Student: How can an antibody cover exposed hydrophobic side chains while satisfying the acidic groups and backbone around them? That is the problem at this site on a thioredoxin-like fold domain-containing protein from the Asgard group.

The target sequence: MSPGENTRTEKILYLVTQPGCVNCPAAKAVVEEAFEDTDIPVETINLQEMDDDLEFRLLEEQVFIASTPSIIVDNGGDLKLLYSGEVPTVDGIRRELGVA

The starting antibody Fv: VH: QVQLVQSGAEVKKPGASVKVSCKASGYTSPADLAHWVRQAPGQGLEWMGYILIATGITKYHQNFKDRVTMTRDTSISTAYMELSRLRSDDTAVYYCARSKGKPELAGILQYWGQGTTVTVSS VL: DIVMSQSPSSLSASVGDRVTITCKSSQSGREGSNFILDLAWYQQKPGKSPKLLIYWISTRASGVPDRFSGSGSGTDFTLTISSLQPEDFATYYCQQMYAPITFGQGTKLEIK

The predicted pose of the binder on its target:
């Protein structure tokens, strides 16, 4: 039994993009680098095709998408907007999610 | 292409409650948000909260949380705002406004009602 | 709450003038907050409800004339009317749309 088989993170990271988003490729590269060696799933979401359930959850938590890219953490059902319209640094977003 | 028609002016005494209605017509969606914004005489705009039409879930500004109740009746396309324990500084025009139920549009108050004047005096 | 401060509080101008109204937020998405503030502008004439002019800092709402433009970044935002028309005399409000929604105190534009 491996020592690393204890708890699964319930965090999911959403990267919200849209067609023509100039900064979205850079944001995707940052998020992929920041979490490639972690258990945190990263889902890229096209704003124009966002699932209705996620839309309602965002509205119920007053998480509005004012620009793209937007980076949202889903922590066990609690949604929080981390970045809006900017590309974070790898170290910055790792610190936000508590990934040393 | 969306029209919001509000109930008429109200005169209230301190300590009473007021319930303002906002009837929507035109091309609306149950995913829309109904916001309430007030404006005291000679003053600016103050956001009070919203209700998500589809679910009835509400978010209130902290200043009103203990006194405001927002509801809706989807069968008659009407949203309501009730403010209790009125005081003289609640005298204002109360607007309903509507935003689309998309996260990128939810904070954009695209359609506005004509306003309802509420006067609180002894 | 994010405080939105408009400048000037009022101004007088003539038809044909270029007018600039500014809006400054109390915070940006840089320090401890990872939001870039987005901004809407509304026009309100006396006795009337507000009307949406601009959203997402610089996108004109449907039916809004080309003479209205918005710009800005960080904490500093502007609404520009490139050639003032008689129907443009009104009060203008900026609005940020992150929780909770807040408005600027307004800028009254009067005919000279």
């Amino acid at each position: 039994m491996s020592p690393g088989e204890n708890t699964r993170t319930e965090k999911i990271l959403y990267l919200v993009t849209q067609p023509g988003c100039v900064n979205c490729p850079a944001a995707k590269a940052v998020v992929e680098e920041a979490f490639e060696d972690t258990d945190i799933p990263v889902e890229t979401i096209n704003l124009q095709e966002m699932d209705d359930d996620l839309e309602f959850r965002l509205l119920e938590e007053q998480v509005f998408i004012a620009s793209t890219p937007s980076i949202i953490v889903d922590n066990g059902g609690d949604l929080k907007l981390l970045y809006s319209g900017e590309v974070p640094t790898v170290d910055g977003i790792r610190r936000e999610l508590g990934v040393a | 292409q969306v029209q919001l028609v509000q109930s008429g002016a109200e005169v209230k005494k301190p300590g009473a409650s007021v319930k303002v209605s906002c009837k929507a017509s035109g091309y609306t969606s149950p995913a829309d948000l109904a916001h309430w914004v007030r404006q005291a005489p000679g003053q600016g705009l103050e956001w009070m909260g919203y209700i998500l039409i589809a679910t009835g879930i509400t978010k209130y500004h902290q200043n009103f949380k203990d006194r405001v109740t927002m509801t809706r009746d989807t069968s008659i396309s009407t949203a309501y705002m009730e403010l209790s324990r009125l005081r003289s500084d609640d005298t204002a025009v109360y607007y309903c406004a509507r935003s689309k139920g998309k996260p990128e549009l939810a904070g954009i108050l695209q359609y506005w009602g004509q306003g309802t004047t509420v006067t609180v005096s002894s | 709450d994010i405080v939105m401060s408009q400048s000037p509080s009022s101004l007088s101008a003539s038809v044909g003038d270029r007018v600039t109204i500014t809006c400054k937020s109390s915070q940006s998405g840089r320090e401890g907050s990872n939001f870039i503030l987005d901004l809407a502008w509304y026009q309100q004439k006396p006795g009337k409800s507000p009307k949406l002019l601009i959203y997402w800092i610089s996108t004109r709402a449907s039916g809004v004339p080309d003479r209205f433009s918005g710009s800005g970044s960080g904490t500093d935002f502007t609404l520009t009317i490139s050639s003032l028309q008689p129907e443009d005399f009104a009060t203008y409000y900026c609005q940020q749309m992150y929780a909770p929604i807040t408005f600027g105190q307004g800028t009254k534009l009067e005919i000279k």

Tutor: The structures are computed rather than measured, so read every effect on binding as a prediction. Numbering runs sequentially along each chain.

Student: What does light-chain N34K do in CDR-L1?

Tutor: Predicted binding is about the same, so the parent sequence stays. Asparagine hydrogen-bonds to target Glu96 and the backbone of Leu82 and Ser84, whereas lysine only grazes that strand. The contacts don't explain why losing these bonds costs so little.

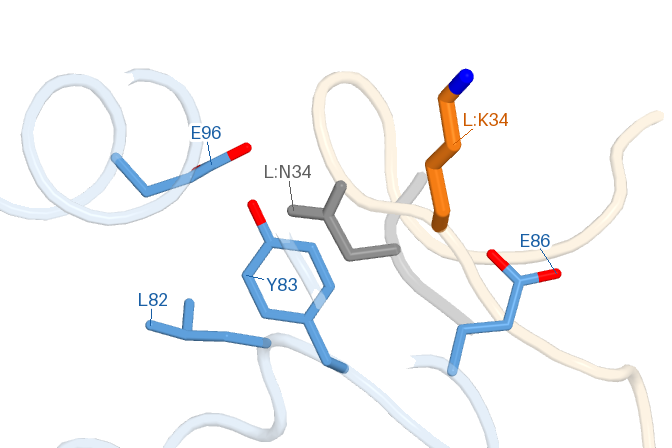
Light-chain N34K near target Leu82, Tyr83 and Glu96, with the old side chain gray, the new one orange and target residues blue. Dashes in these pictures mark polar contacts in a single prediction; some don't hold up in repeat predictions, and the text doesn't count them.

Student: And heavy-chain L33D, in CDR-H1?

Tutor: This mutant is predicted to bind far worse. Leucine rests against target Leu59, and with aspartate no reliable binding arrangement emerges. A charge probably suits that hydrophobic spot poorly.

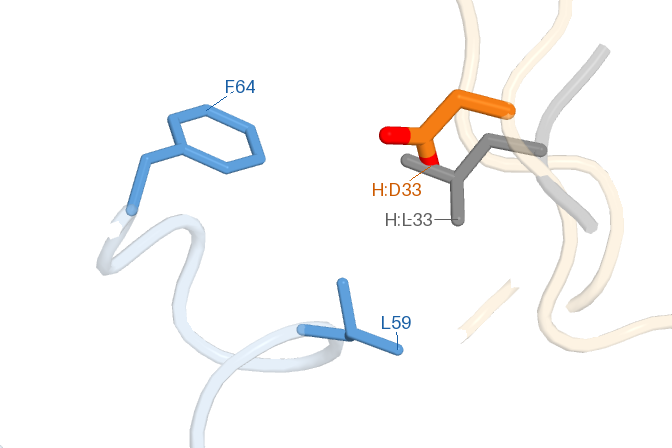
Heavy-chain L33D beside target Leu59 and Phe64.

Student: What about heavy-chain L52F, in CDR-H2?

Tutor: The predicted effect is negative. Leucine lies against Phe56 and Leu59 on a target helix, while the mutant's placement is uncertain. The ring may be too bulky.

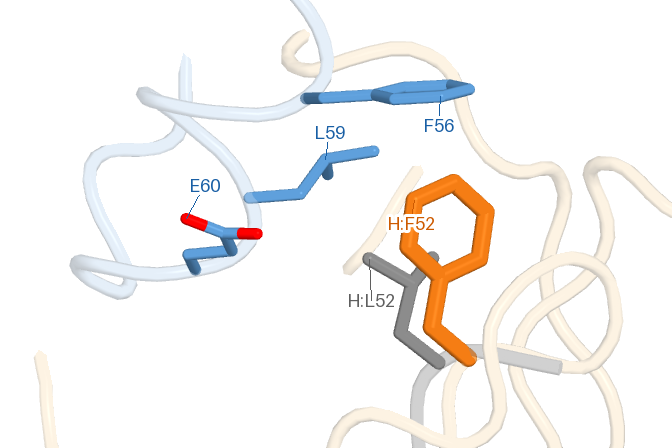
Heavy-chain L52F with target Phe56, Leu59 and Glu60.

Student: How does heavy-chain E104S fare in CDR-H3?

Tutor: The modelled interface improves, and this becomes the parent sequence. Glutamate touches target Leu47 and Ile65; serine keeps the first contact and forms a backbone hydrogen bond with the second residue. Removing charge beside hydrophobic groups may outweigh the loss of two hydrogen bonds at light-chain Asn34.

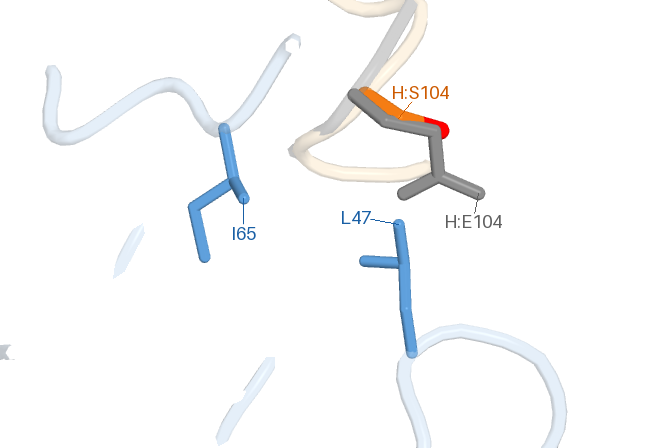
Heavy-chain E104S beside target Leu47 and Ile65.

Student: Suppose heavy-chain A106S comes with light-chain W56Y?

Tutor: Together they are predicted to impair binding severely. The CDR-H3 alanine meets target Phe64 and the CDR-L2 tryptophan meets target Ala66, but the mutant cannot be placed reliably. Either mutation could be responsible.

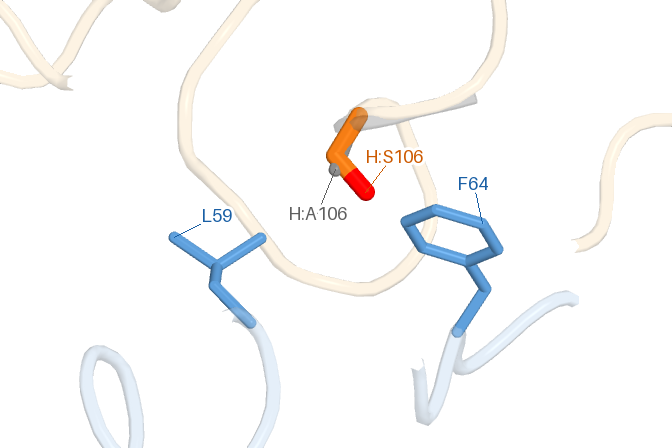
Heavy-chain A106S near target Leu59 and Phe64.

Student: What happens with heavy-chain L33Y?

Tutor: The predicted effect is strongly negative. Leucine's contact with target Leu59 gives way to an uncertain complex. Since aspartate also fares badly, this position seems to need both modest size and hydrophobicity.

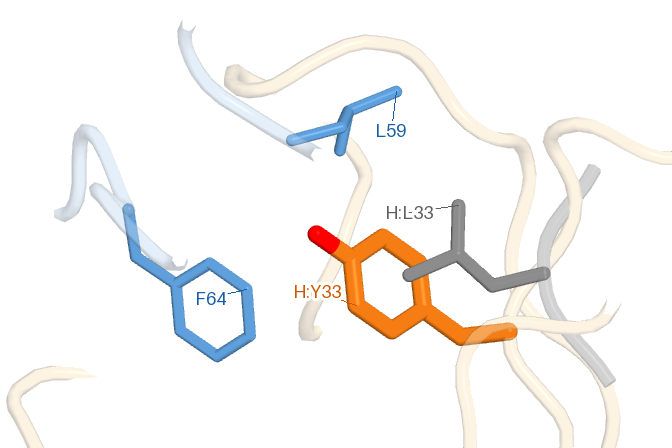
Heavy-chain L33Y with target Leu59 and Phe64.

Student: And heavy-chain G101I with light-chain A99Q?

Tutor: The modelled interface deteriorates sharply. The CDR-H3 glycine skims target Glu55 and Leu59, and the CDR-L3 alanine touches target Gln62. The mutant has no dependable arrangement; crowding is plausible, but neither mutation can be singled out.

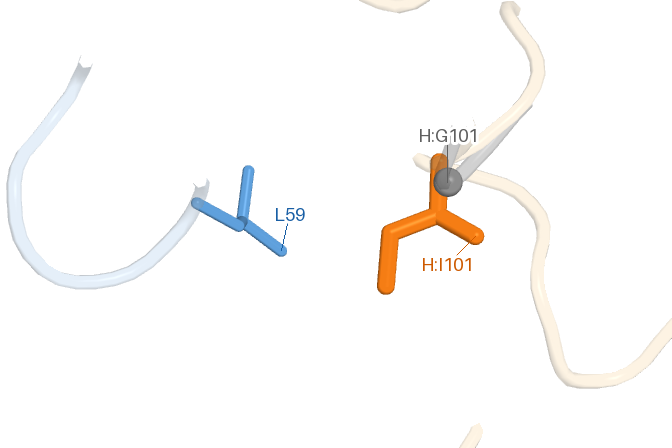
Heavy-chain G101I beside target Leu59.

Student: What does heavy-chain S104K do?

Tutor: It is predicted to impair binding. Lysine still reaches target Leu47, but the backbone bond to target Ile65 disappears, and light-chain Trp56 leaves target Ala66. Serine now outperforms both charges, suggesting a preference for neutrality.

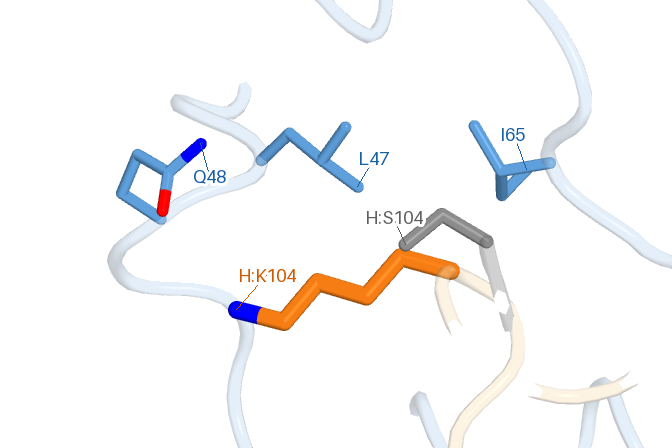
Heavy-chain S104K near target Leu47, Gln48 and Ile65.

Student: How about light-chain G29H and A99P together?

Tutor: This mutant is predicted to bind better and becomes the parent sequence. Proline meets target Phe64, whereas alanine meets Gln62; neither glycine nor histidine at the CDR-L1 position holds a steady contact. Heavy-chain CDR-H2 gains contacts with target Phe56, Glu60 and Gln62, although hydrogen bonds to the backbone of target Leu59 and Ile65 go. Proline might stiffen its loop, but the credit belongs to the pair.

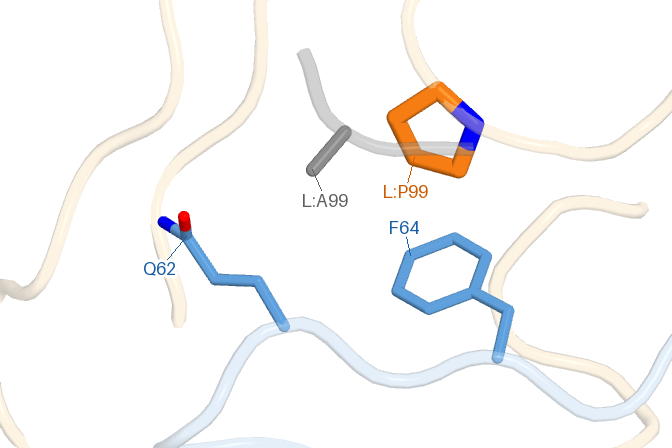
Light-chain A99P with target Gln62 and Phe64.

Student: And heavy-chain S104Y?

Tutor: The predicted effect is positive, and the mutation is carried forward. Tyrosine lies against target Ile65 as well as Leu47, probably offering more surface than serine without adding charge. Heavy-chain Lys102 also gains a salt bridge to target Asp52.

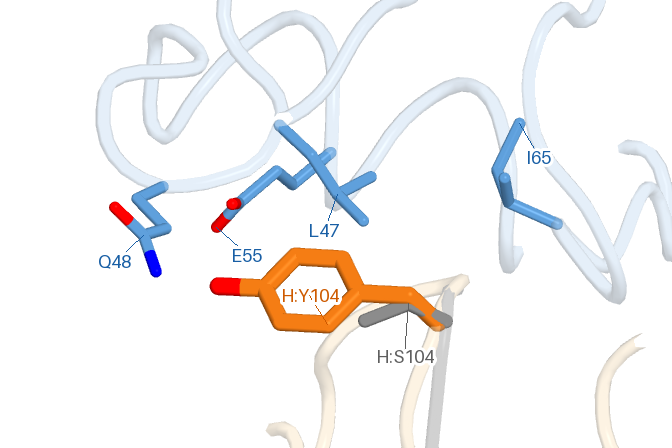
Heavy-chain S104Y among target Leu47, Gln48, Glu55 and Ile65.

Student: What about heavy-chain G101N?

Tutor: That mutant is predicted to bind much worse. Glycine and asparagine both only brush the target helix near Leu59, and light-chain Phe35 loses contact with target Ser84. This hardly explains so large an effect; the loop may need glycine's small size or backbone freedom.

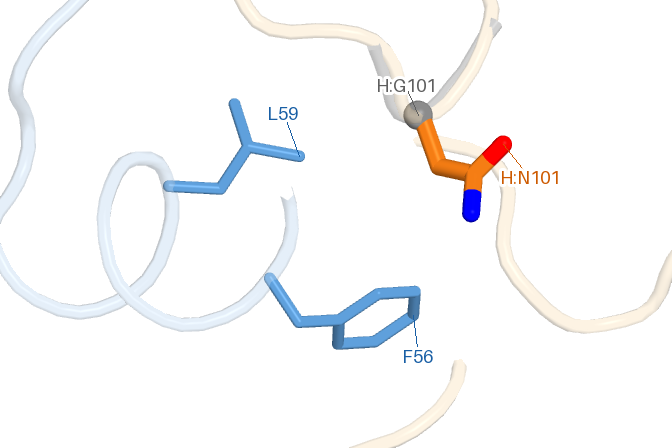
Heavy-chain G101N near target Phe56 and Leu59.

Student: How does light-chain D38S fare in CDR-L1?

Tutor: It is predicted to improve binding and joins the parent sequence. Both residues touch target Ala66, but serine's side chain bonds to its backbone, replacing a bond between the two backbones. A small neutral hydroxyl may fit better than a carboxylate. Light-chain His29 and Asn34 also gain hydrogen bonds to target Glu86 and Leu82, respectively.

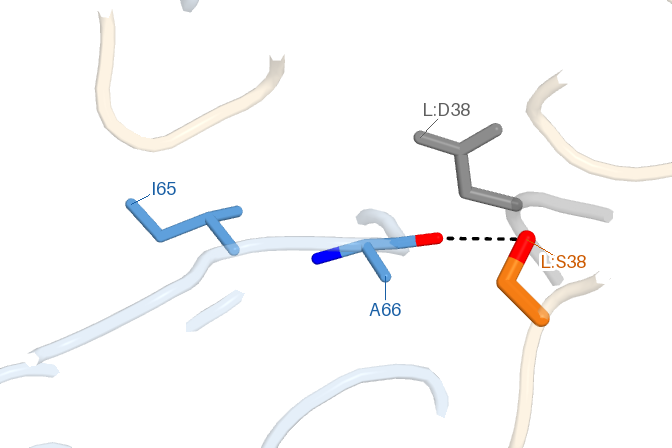
Light-chain D38S beside target Ile65 and Ala66.

Student: And light-chain I36L, in the same loop?

Tutor: The predicted effect is neutral, so isoleucine stays. Leucine keeps the backbone bond to target Ser84 and the contact with Gly85, losing the one with Glu86.

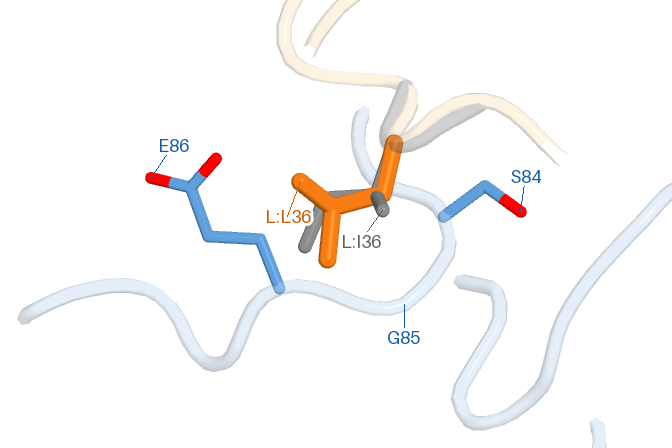
Light-chain I36L with target Ser84, Gly85 and Glu86.

Student: What does heavy-chain T58Q do in CDR-H2?

Tutor: Predicted binding hardly changes, and threonine remains. Both residues bond to target Gln62 through their own backbone, which probably makes the side chain less important.

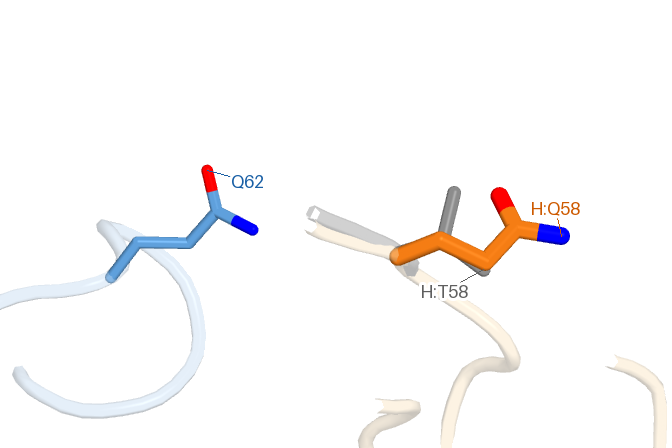
Heavy-chain T58Q beside target Gln62.

Student: What about light-chain I36V?

Tutor: The modelled interface is about as good, leaving the parent sequence unchanged. Like leucine, valine holds target Ser84 and Gly85 but misses Glu86, so that contact appears dispensable.

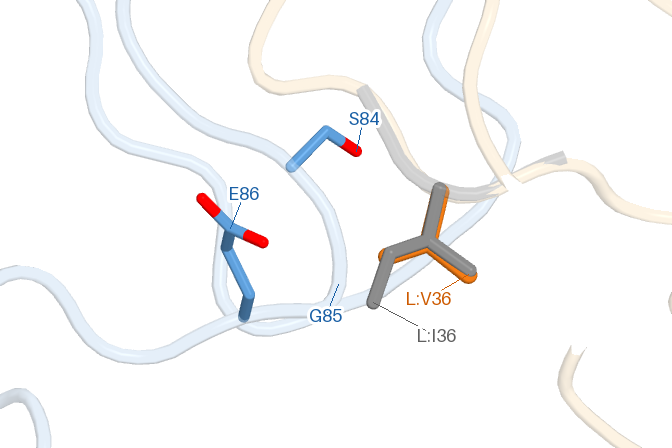
Light-chain I36V near target Ser84, Gly85 and Glu86.

Student: And heavy-chain A31E with light-chain W56Q?

Tutor: This mutant is predicted to bind worse and is not kept. In CDR-H1, glutamate touches target Phe56 just as alanine does. Tryptophan, however, covers target Leu47 and Ile65 through Thr68, while glutamine makes no lasting contact. Losing the ring is the likelier cause, though the pair doesn't isolate it.

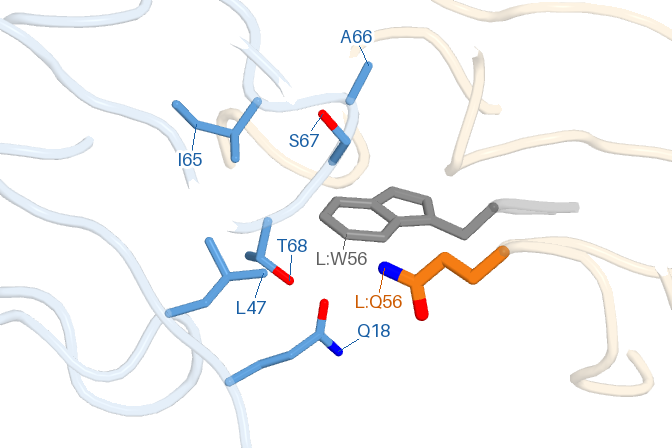
Light-chain W56Q with target Leu47, Ile65, Ala66, Ser67 and Thr68.

Student: Which design comes out best overall?

Tutor: The one with heavy-chain E104Y and light-chain G29H, D38S and A99P, which is predicted to bind far better than the start.

Its sequence: VH: QVQLVQSGAEVKKPGASVKVSCKASGYTSPADLAHWVRQAPGQGLEWMGYILIATGITKYHQNFKDRVTMTRDTSISTAYMELSRLRSDDTAVYYCARSKGKPYLAGILQYWGQGTTVTVSS VL: DIVMSQSPSSLSASVGDRVTITCKSSQSHREGSNFILSLAWYQQKPGKSPKLLIYWISTRASGVPDRFSGSGSGTDFTLTISSLQPEDFATYYCQQMYPPITFGQGTKLEIK

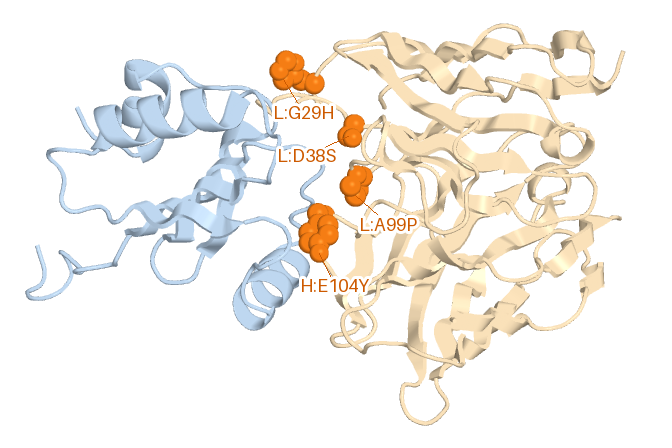
The whole final complex, with the target pale blue, the binder pale orange and side chains that differ from the start as orange spheres.

Student: So what does this target want from a binder?

Tutor: The predictions favor leucines at heavy-chain 33 and 52, over the patch formed by target Phe56, Leu59 and Phe64. Near target Leu47 and the Ile65 loop, they favor uncharged residues: tyrosine at heavy-chain 104, serine at light-chain 38 and probably tryptophan at light-chain 56. Light-chain His29 and Pro99 are favored as a pair.

In the modelled complex, heavy-chain Lys102 answers the charges of target Asp52 and Glu55, and heavy-chain Pro103 bonds to the backbone of target Ile65, though no mutant tests either. Light-chain 36 and heavy-chain 58 bond through their backbones and tolerate the alternatives tried.

The predictions argue against aspartate or tyrosine at heavy-chain 33, phenylalanine at heavy-chain 52, either charge at heavy-chain 104, and replacing heavy-chain Gly101.